# A nanobody against a PqqD family protein

The target was a PqqD family protein from Actinomycetes.

Target sequence: MYSLSKAITWNDVDDGAVILVHGTGEYLHIDSATCYAVQRLVNGSTLSQLIDELSKRYQEVTPEQLYSDYEDVLRILVGKGILEELQ

Starting nanobody, numbered sequentially: QVQLQESGGGLVQPGGSLRLSCAASGSISSVIEMGWYRQAPGKQREQVATIASDGRTNYADSVKGRFTISRDNAKNTVYLQMNSLKPEDTAVYYCNANEVFRRGIYFLSWGQGTQVTVSS

All structures and binding effects here were calculated, and only experiments could confirm them.

## CDR3 and the target's helical face

The first mutant, p.Arg102His, was predicted to strengthen binding and became the template. The starting nanobody had no reliable docked position, whereas His102, in its CDR3 loop, settled against the target's helical Asp72 and Ile76. A compact ring may have suited this surface better than a long, flexible arginine.

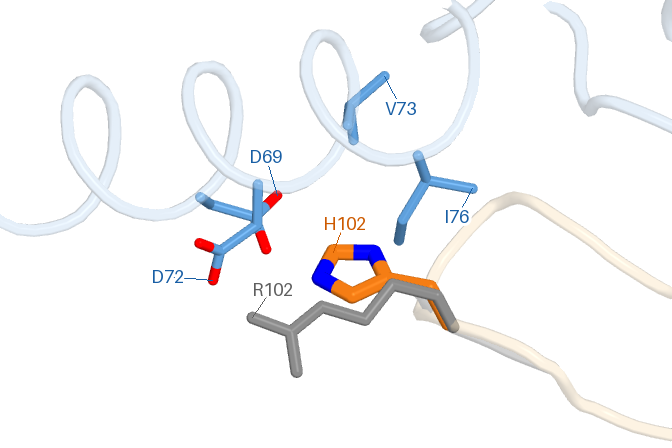
The p.Arg102His site beside target Asp69, Asp72, Val73 and Ile76, with the old side chain gray, the new one orange and target residues blue. Only one of the repeated predictions is pictured each time, with dashes for its possible hydrogen bonds; the description keeps to bonds found in a majority of the models.

Combining p.Phe101His, p.Arg103Lys, p.Ile105Val and p.Tyr106Phe was strongly disfavored by the calculation. In the template, Phe101 touched target Ile76 and Lys80, Arg103 formed a salt bridge with target Asp69, and Tyr106 paired its backbone with target His29. Ile105 lay among the target's Ile30, Val73, Ile76 and Leu77. The mutant could not be placed reliably, so even conservative changes were costly together, perhaps partly because valine underfilled that hydrophobic patch.

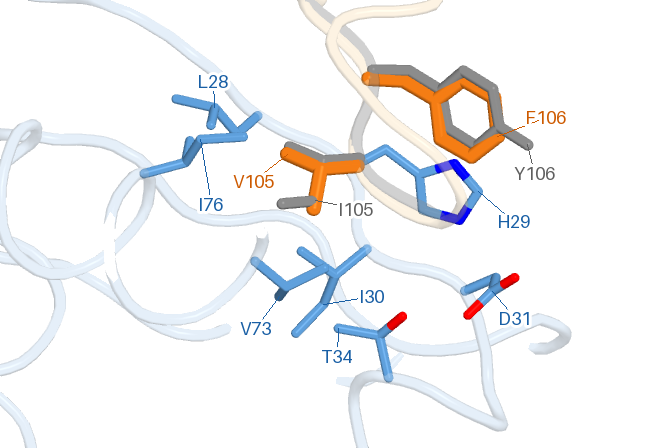
Mutations p.Ile105Val and p.Tyr106Phe near target His29, Ile30, Val73 and Ile76.

The calculation favored p.Asn98Ile with p.Phe107Gln, and both were kept. Asn98 had only grazed target His29, and Ile98 made no lasting contact. Gln107 retained phenylalanine's contact with target Leu28 but exchanged Lys80 for Glu26, a partly charged setting that plausibly suited an amide. Binder Phe101 also reached target Leu28, although binder Leu108 lost its backbone hydrogen bond to target Tyr27. Neither mutation could be credited alone.

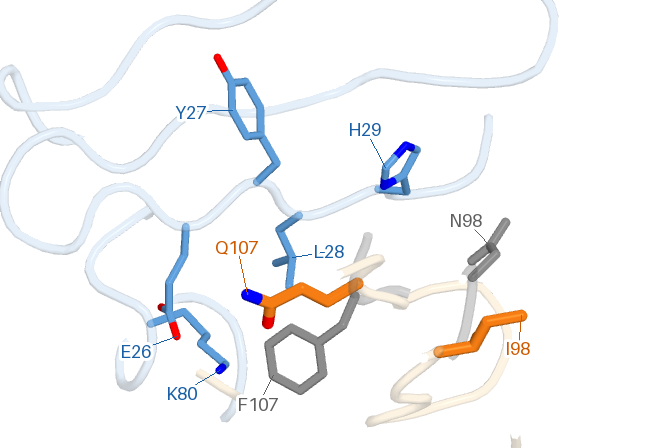
Mutations p.Phe107Gln and p.Asn98Ile with target Glu26, Leu28, His29 and Lys80.

Introducing p.His102Leu and p.Ile105Leu was predicted to weaken binding greatly. His102 had been hydrogen-bonded to target Asp69, which a leucine side chain cannot do, while Ile105 had fitted against target Leu28, Ile30, Val73 and Ile76. No dependable pose remained. The missing polar group, the shifted branch point at 105, or both could have been responsible.

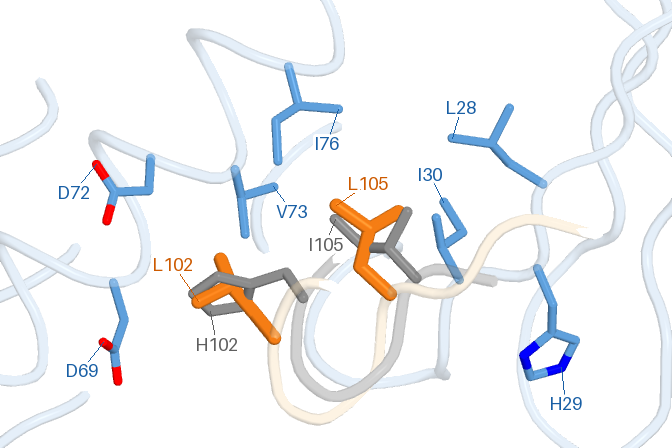
Mutations p.Ile105Leu and p.His102Leu among target Leu28, Ile30, Asp69, Val73 and Ile76.

On its own, p.Phe101Leu was favored and gave the next template. Leucine only brushed target Leu28, Ile76 and Lys80, where phenylalanine had packed. However, binder Leu108 recovered its backbone bond to target Tyr27, Ile105 traded target Leu28 for Leu77, and Gln107 hydrogen-bonded to target Glu26. The smaller side chain may have let the rest of the loop seat better.

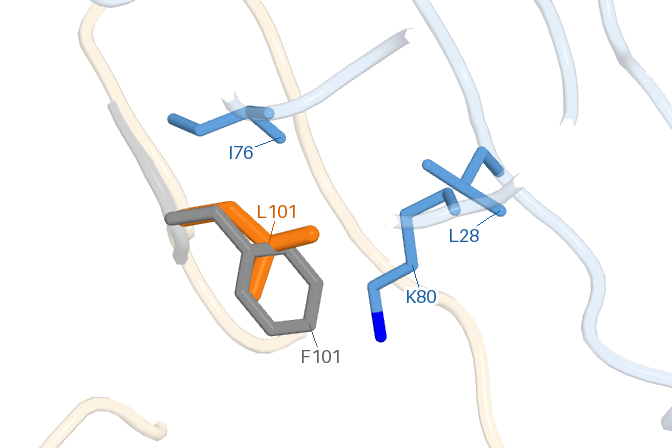
Mutation p.Phe101Leu facing target Leu28, Ile76 and Lys80.

## Along the target's strand

The pair p.Leu101Lys and p.Tyr106Pro was expected to weaken binding sharply. The model no longer docked convincingly. Proline lacks a backbone NH and restricts the chain, so it probably disturbed the pairing that Tyr106 had made with target His29. Lysine also replaced a light hydrophobic contact with a positive charge near target Lys80.

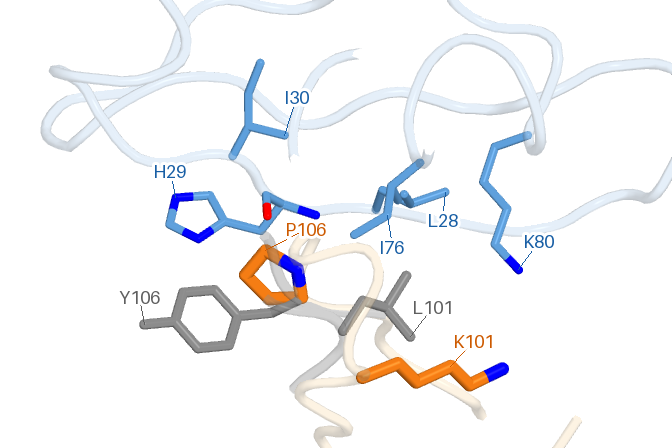
Mutations p.Tyr106Pro and p.Leu101Lys, laid onto the template's pose, near target His29, Ile76 and Lys80.

Together, p.Tyr106Thr and p.Leu108Gly were predicted to strengthen binding, and they entered the template. Tyrosine's packing on target His29 and leucine's on target Tyr27, Leu28 and His29 disappeared, yet both backbone hydrogen bonds survived. Binder Asn96 now hydrogen-bonded to target Tyr27, and framework Trp110 leaned on it, although Ile105 slipped from target Ile76 and Leu77. Threonine suits extended strands, and glycine may have cleared room around Tyr27.

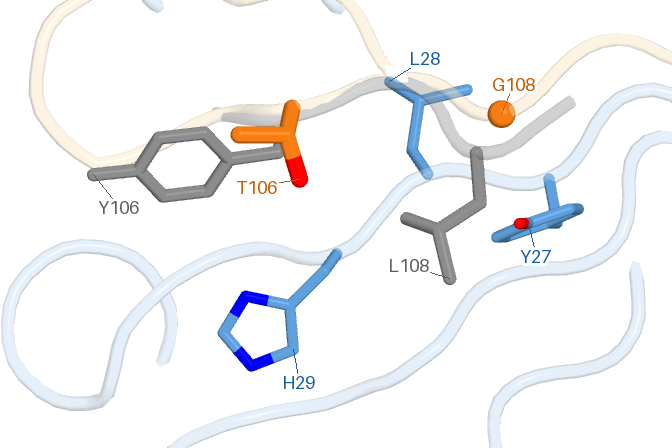
Mutations p.Leu108Gly and p.Tyr106Thr alongside target Tyr27, Leu28 and His29.

The next mutant carried p.Glu99Thr, p.Val100Arg, p.Gly104Lys and p.Ser109Thr, and the calculation favored it, making it the template. Positions 99 and 100 had no persistent target contact before or after, and 109 remained marginal. Lys104 kept glycine's backbone bond to target Asp31, added a salt bridge to it, and packed against target Tyr70 and Val73. Binder Ile105 regained target Leu28, Ile76 and Leu77. Lysine, with its hydrocarbon stem and charged tip, was the likeliest contributor, though it was not tested alone.

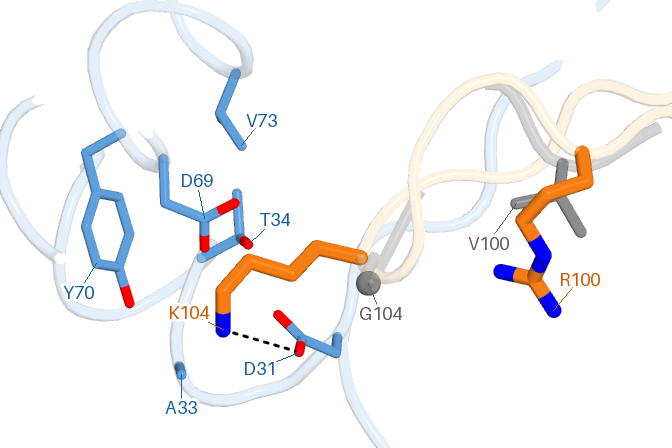
Mutations p.Gly104Lys and p.Val100Arg, with target Asp31, Asp69, Tyr70 and Val73.

A single change, p.Gly108Glu, was predicted to weaken binding and was dropped. The backbone bond to target Tyr27 persisted, and binder Gln107 gained contact with target Glu26, but binder Asn96 lost its hydrogen bond to Tyr27. This suggested that a side chain at 108 interfered with that arrangement.

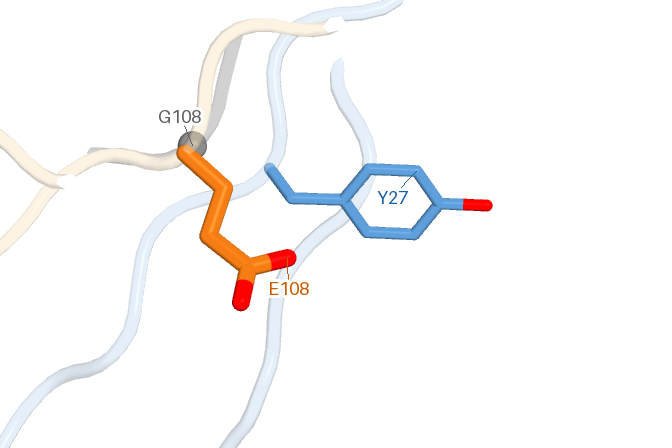
Mutation p.Gly108Glu next to target Tyr27.

With p.Thr109Ile, predicted binding was essentially unchanged, so the template kept threonine. Thr109 had skimmed target Glu26 and Tyr27, and isoleucine made no sustained contact. Binder Gln107 switched its hydrogen bond from target Lys80 to Glu26, apparently an even exchange.

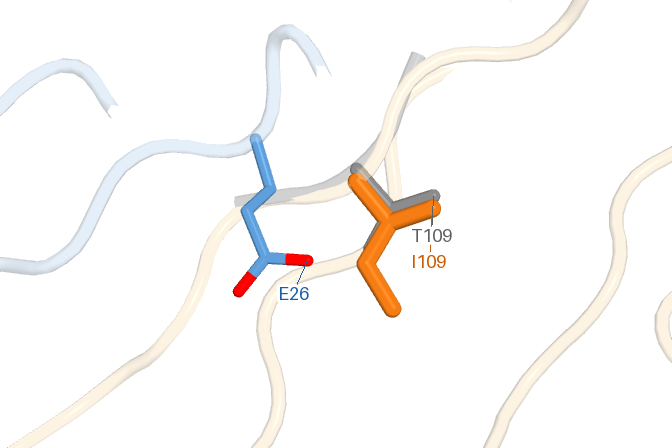
Mutation p.Thr109Ile near target Glu26.

## Around target Asp31 and Tyr27

The calculation strongly disfavored p.Lys104Thr with p.Gly108Phe. Thr104 held the backbone bond to target Asp31 and hydrogen-bonded to target Thr34, but gave up the salt bridge and the packing on target Tyr70 and Val73. Phe108 lay against target Tyr27, while binder Asn96 and Trp110 lost their hold on it. The new contacts seemed poor substitutes for the old.

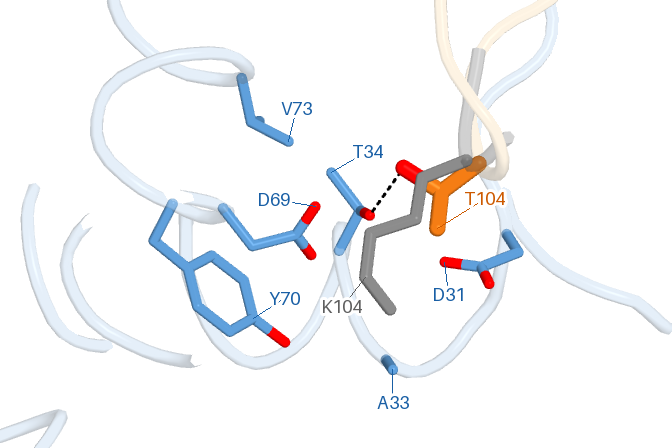
Mutation p.Lys104Thr amid target Asp31, Thr34, Tyr70 and Val73.

Pairing p.Lys104His with p.Gly108Leu was predicted to weaken binding substantially. His104 hydrogen-bonded to target Asp31 and Asp69 and still touched Val73, but lacked the salt bridge and the Tyr70 contact. Leu108 kept the backbone pairing, yet binder Asn96 again lost its bond to target Tyr27. A mostly neutral histidine may have been no replacement for lysine's charge, though the change at 108 confounded the comparison.

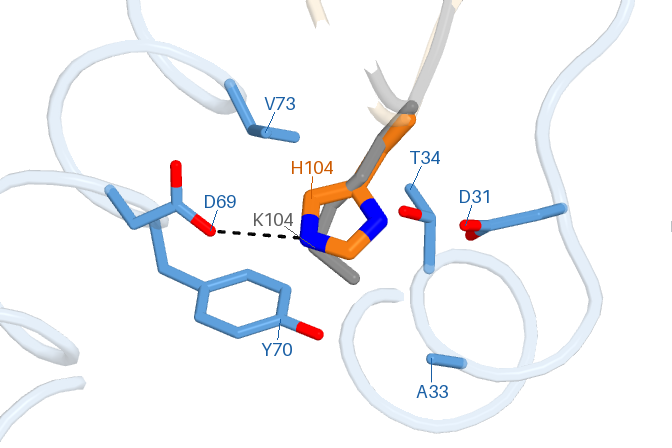
Mutation p.Lys104His with target Asp31, Asp69, Tyr70 and Val73.

## The hydrophobic patch and its polar rim

The mutant with p.Arg103Thr and p.Gln107Pro was heavily disfavored. Arg103 had formed the salt bridge to target Asp69, while Gln107 had rested on target Leu28 and hydrogen-bonded to Lys80. No credible pose was found. Threonine removed the charge, and proline may have distorted the backbone between the strand-pairing residues 106 and 108.

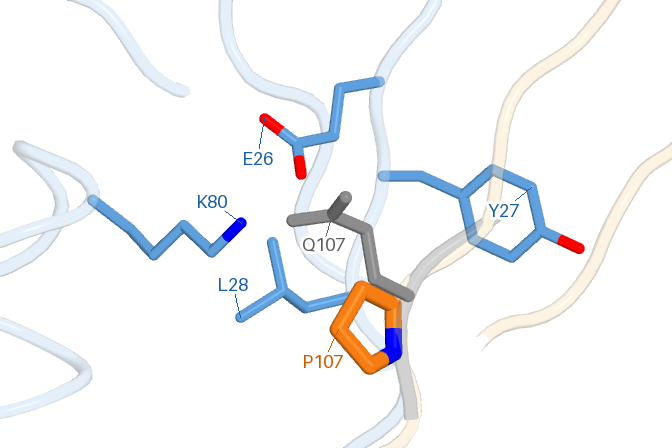
Mutation p.Gln107Pro near target Glu26, Tyr27, Leu28 and Lys80.

By itself, p.Ile105Gln was predicted to weaken binding severely. Isoleucine had nestled among target Leu28, Ile30, Val73, Ile76 and Leu77, and with glutamine the nanobody had no well-defined placement. Burying an amide among these nonpolar side chains would probably cost its hydrogen bonds to water with little return.

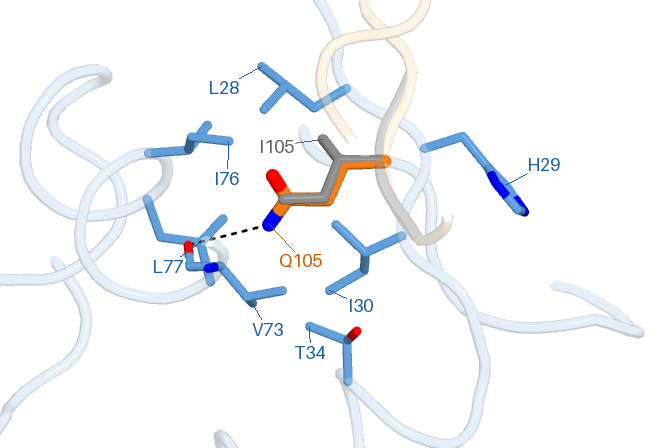
Mutation p.Ile105Gln surrounded by target Leu28, Ile30, Val73, Ile76 and Leu77.

The set p.Asn96Leu, p.Lys104Tyr, p.Ile105Phe and p.Thr106Ile was strongly disfavored by the calculation. Docking became unreliable, obscuring the individual effects, including any on the pairing of 106 with target His29. Leu96 could not supply asparagine's hydrogen bond to target Tyr27, Tyr104 had no charge for target Asp31, and Phe105 may have overfilled the hydrophobic patch.

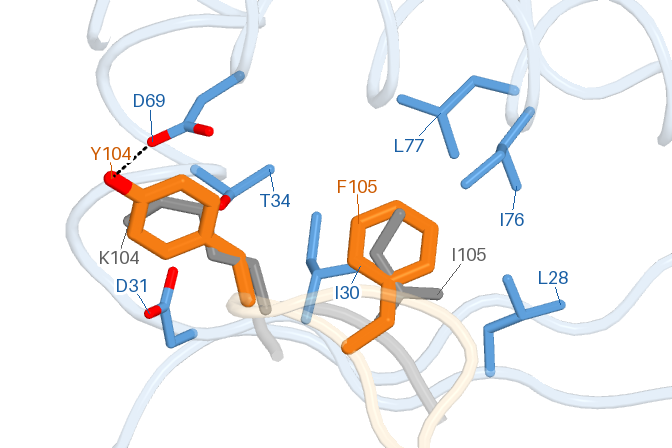
Mutations p.Lys104Tyr and p.Ile105Phe near target Leu28, Ile30, Asp31, Ile76 and Leu77.

Predicted binding weakened greatly with p.His102Ser, p.Arg103Pro, p.Lys104Gly and p.Gly108Asp. Ser102 lost histidine's bond to target Asp69 and only skimmed Val73 and Ile76. The salt bridges from 103 and 104 to target Asp69 and Asp31 vanished, and binder Asn96 and Trp110 parted from target Tyr27. Backbone bonds at 104 and 108 remained, suggesting that strand pairing needed side-chain support.

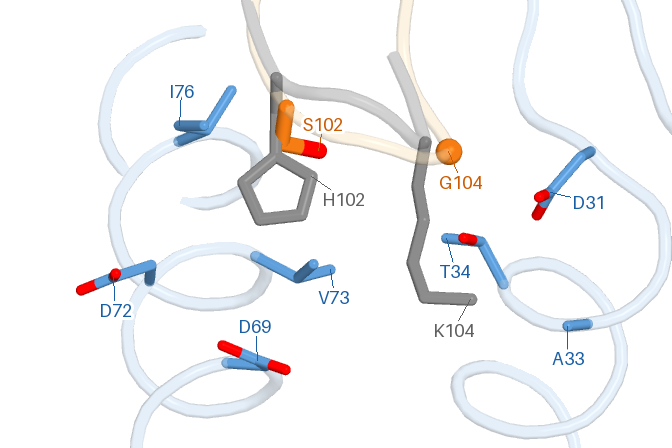
Mutations p.Lys104Gly and p.His102Ser with target Asp31, Asp69, Val73 and Ile76.

## What this target asked of a binder

The best design was the template established by p.Glu99Thr, p.Val100Arg, p.Gly104Lys and p.Ser109Thr, retaining all the earlier accepted mutations. It had a confidently modelled interface and was predicted to bind far better than the starting nanobody.

Final sequence: QVQLQESGGGLVQPGGSLRLSCAASGSISSVIEMGWYRQAPGKQREQVATIASDGRTNYADSVKGRFTISRDNAKNTVYLQMNSLKPEDTAVYYCNAITRLHRKITQGTWGQGTQVTVSS

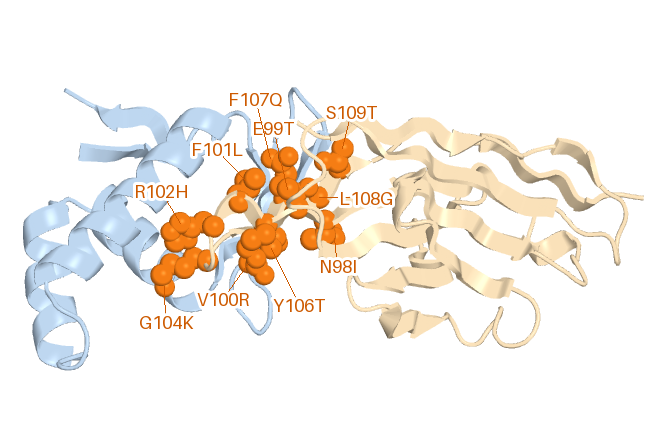
The final complex, with the target pale blue, the binder pale orange and side chains differing from the start as orange spheres.

The predictions favored a CDR3 whose backbone at 104, 106 and 108 paired with target Asp31, His29 and Tyr27, with Ile105 filling the hydrophobic patch between strand and helix. They favored polar and positive groups toward the target's acids: His102 and Arg103 for Asp69, and Lys104 for Asp31. Leucine was preferred to phenylalanine at 101, and Gln107 suited the rim by target Leu28 and Lys80. Glycine at 108 appeared to leave room for binder Asn96, Ile98 and Trp110 around target Tyr27.

The clearest things to avoid were a polar residue at 105 and glutamate at 108. Other replacements at those positions, prolines within the loop and loss of the positive charges were also disfavored, but were tested only in combination.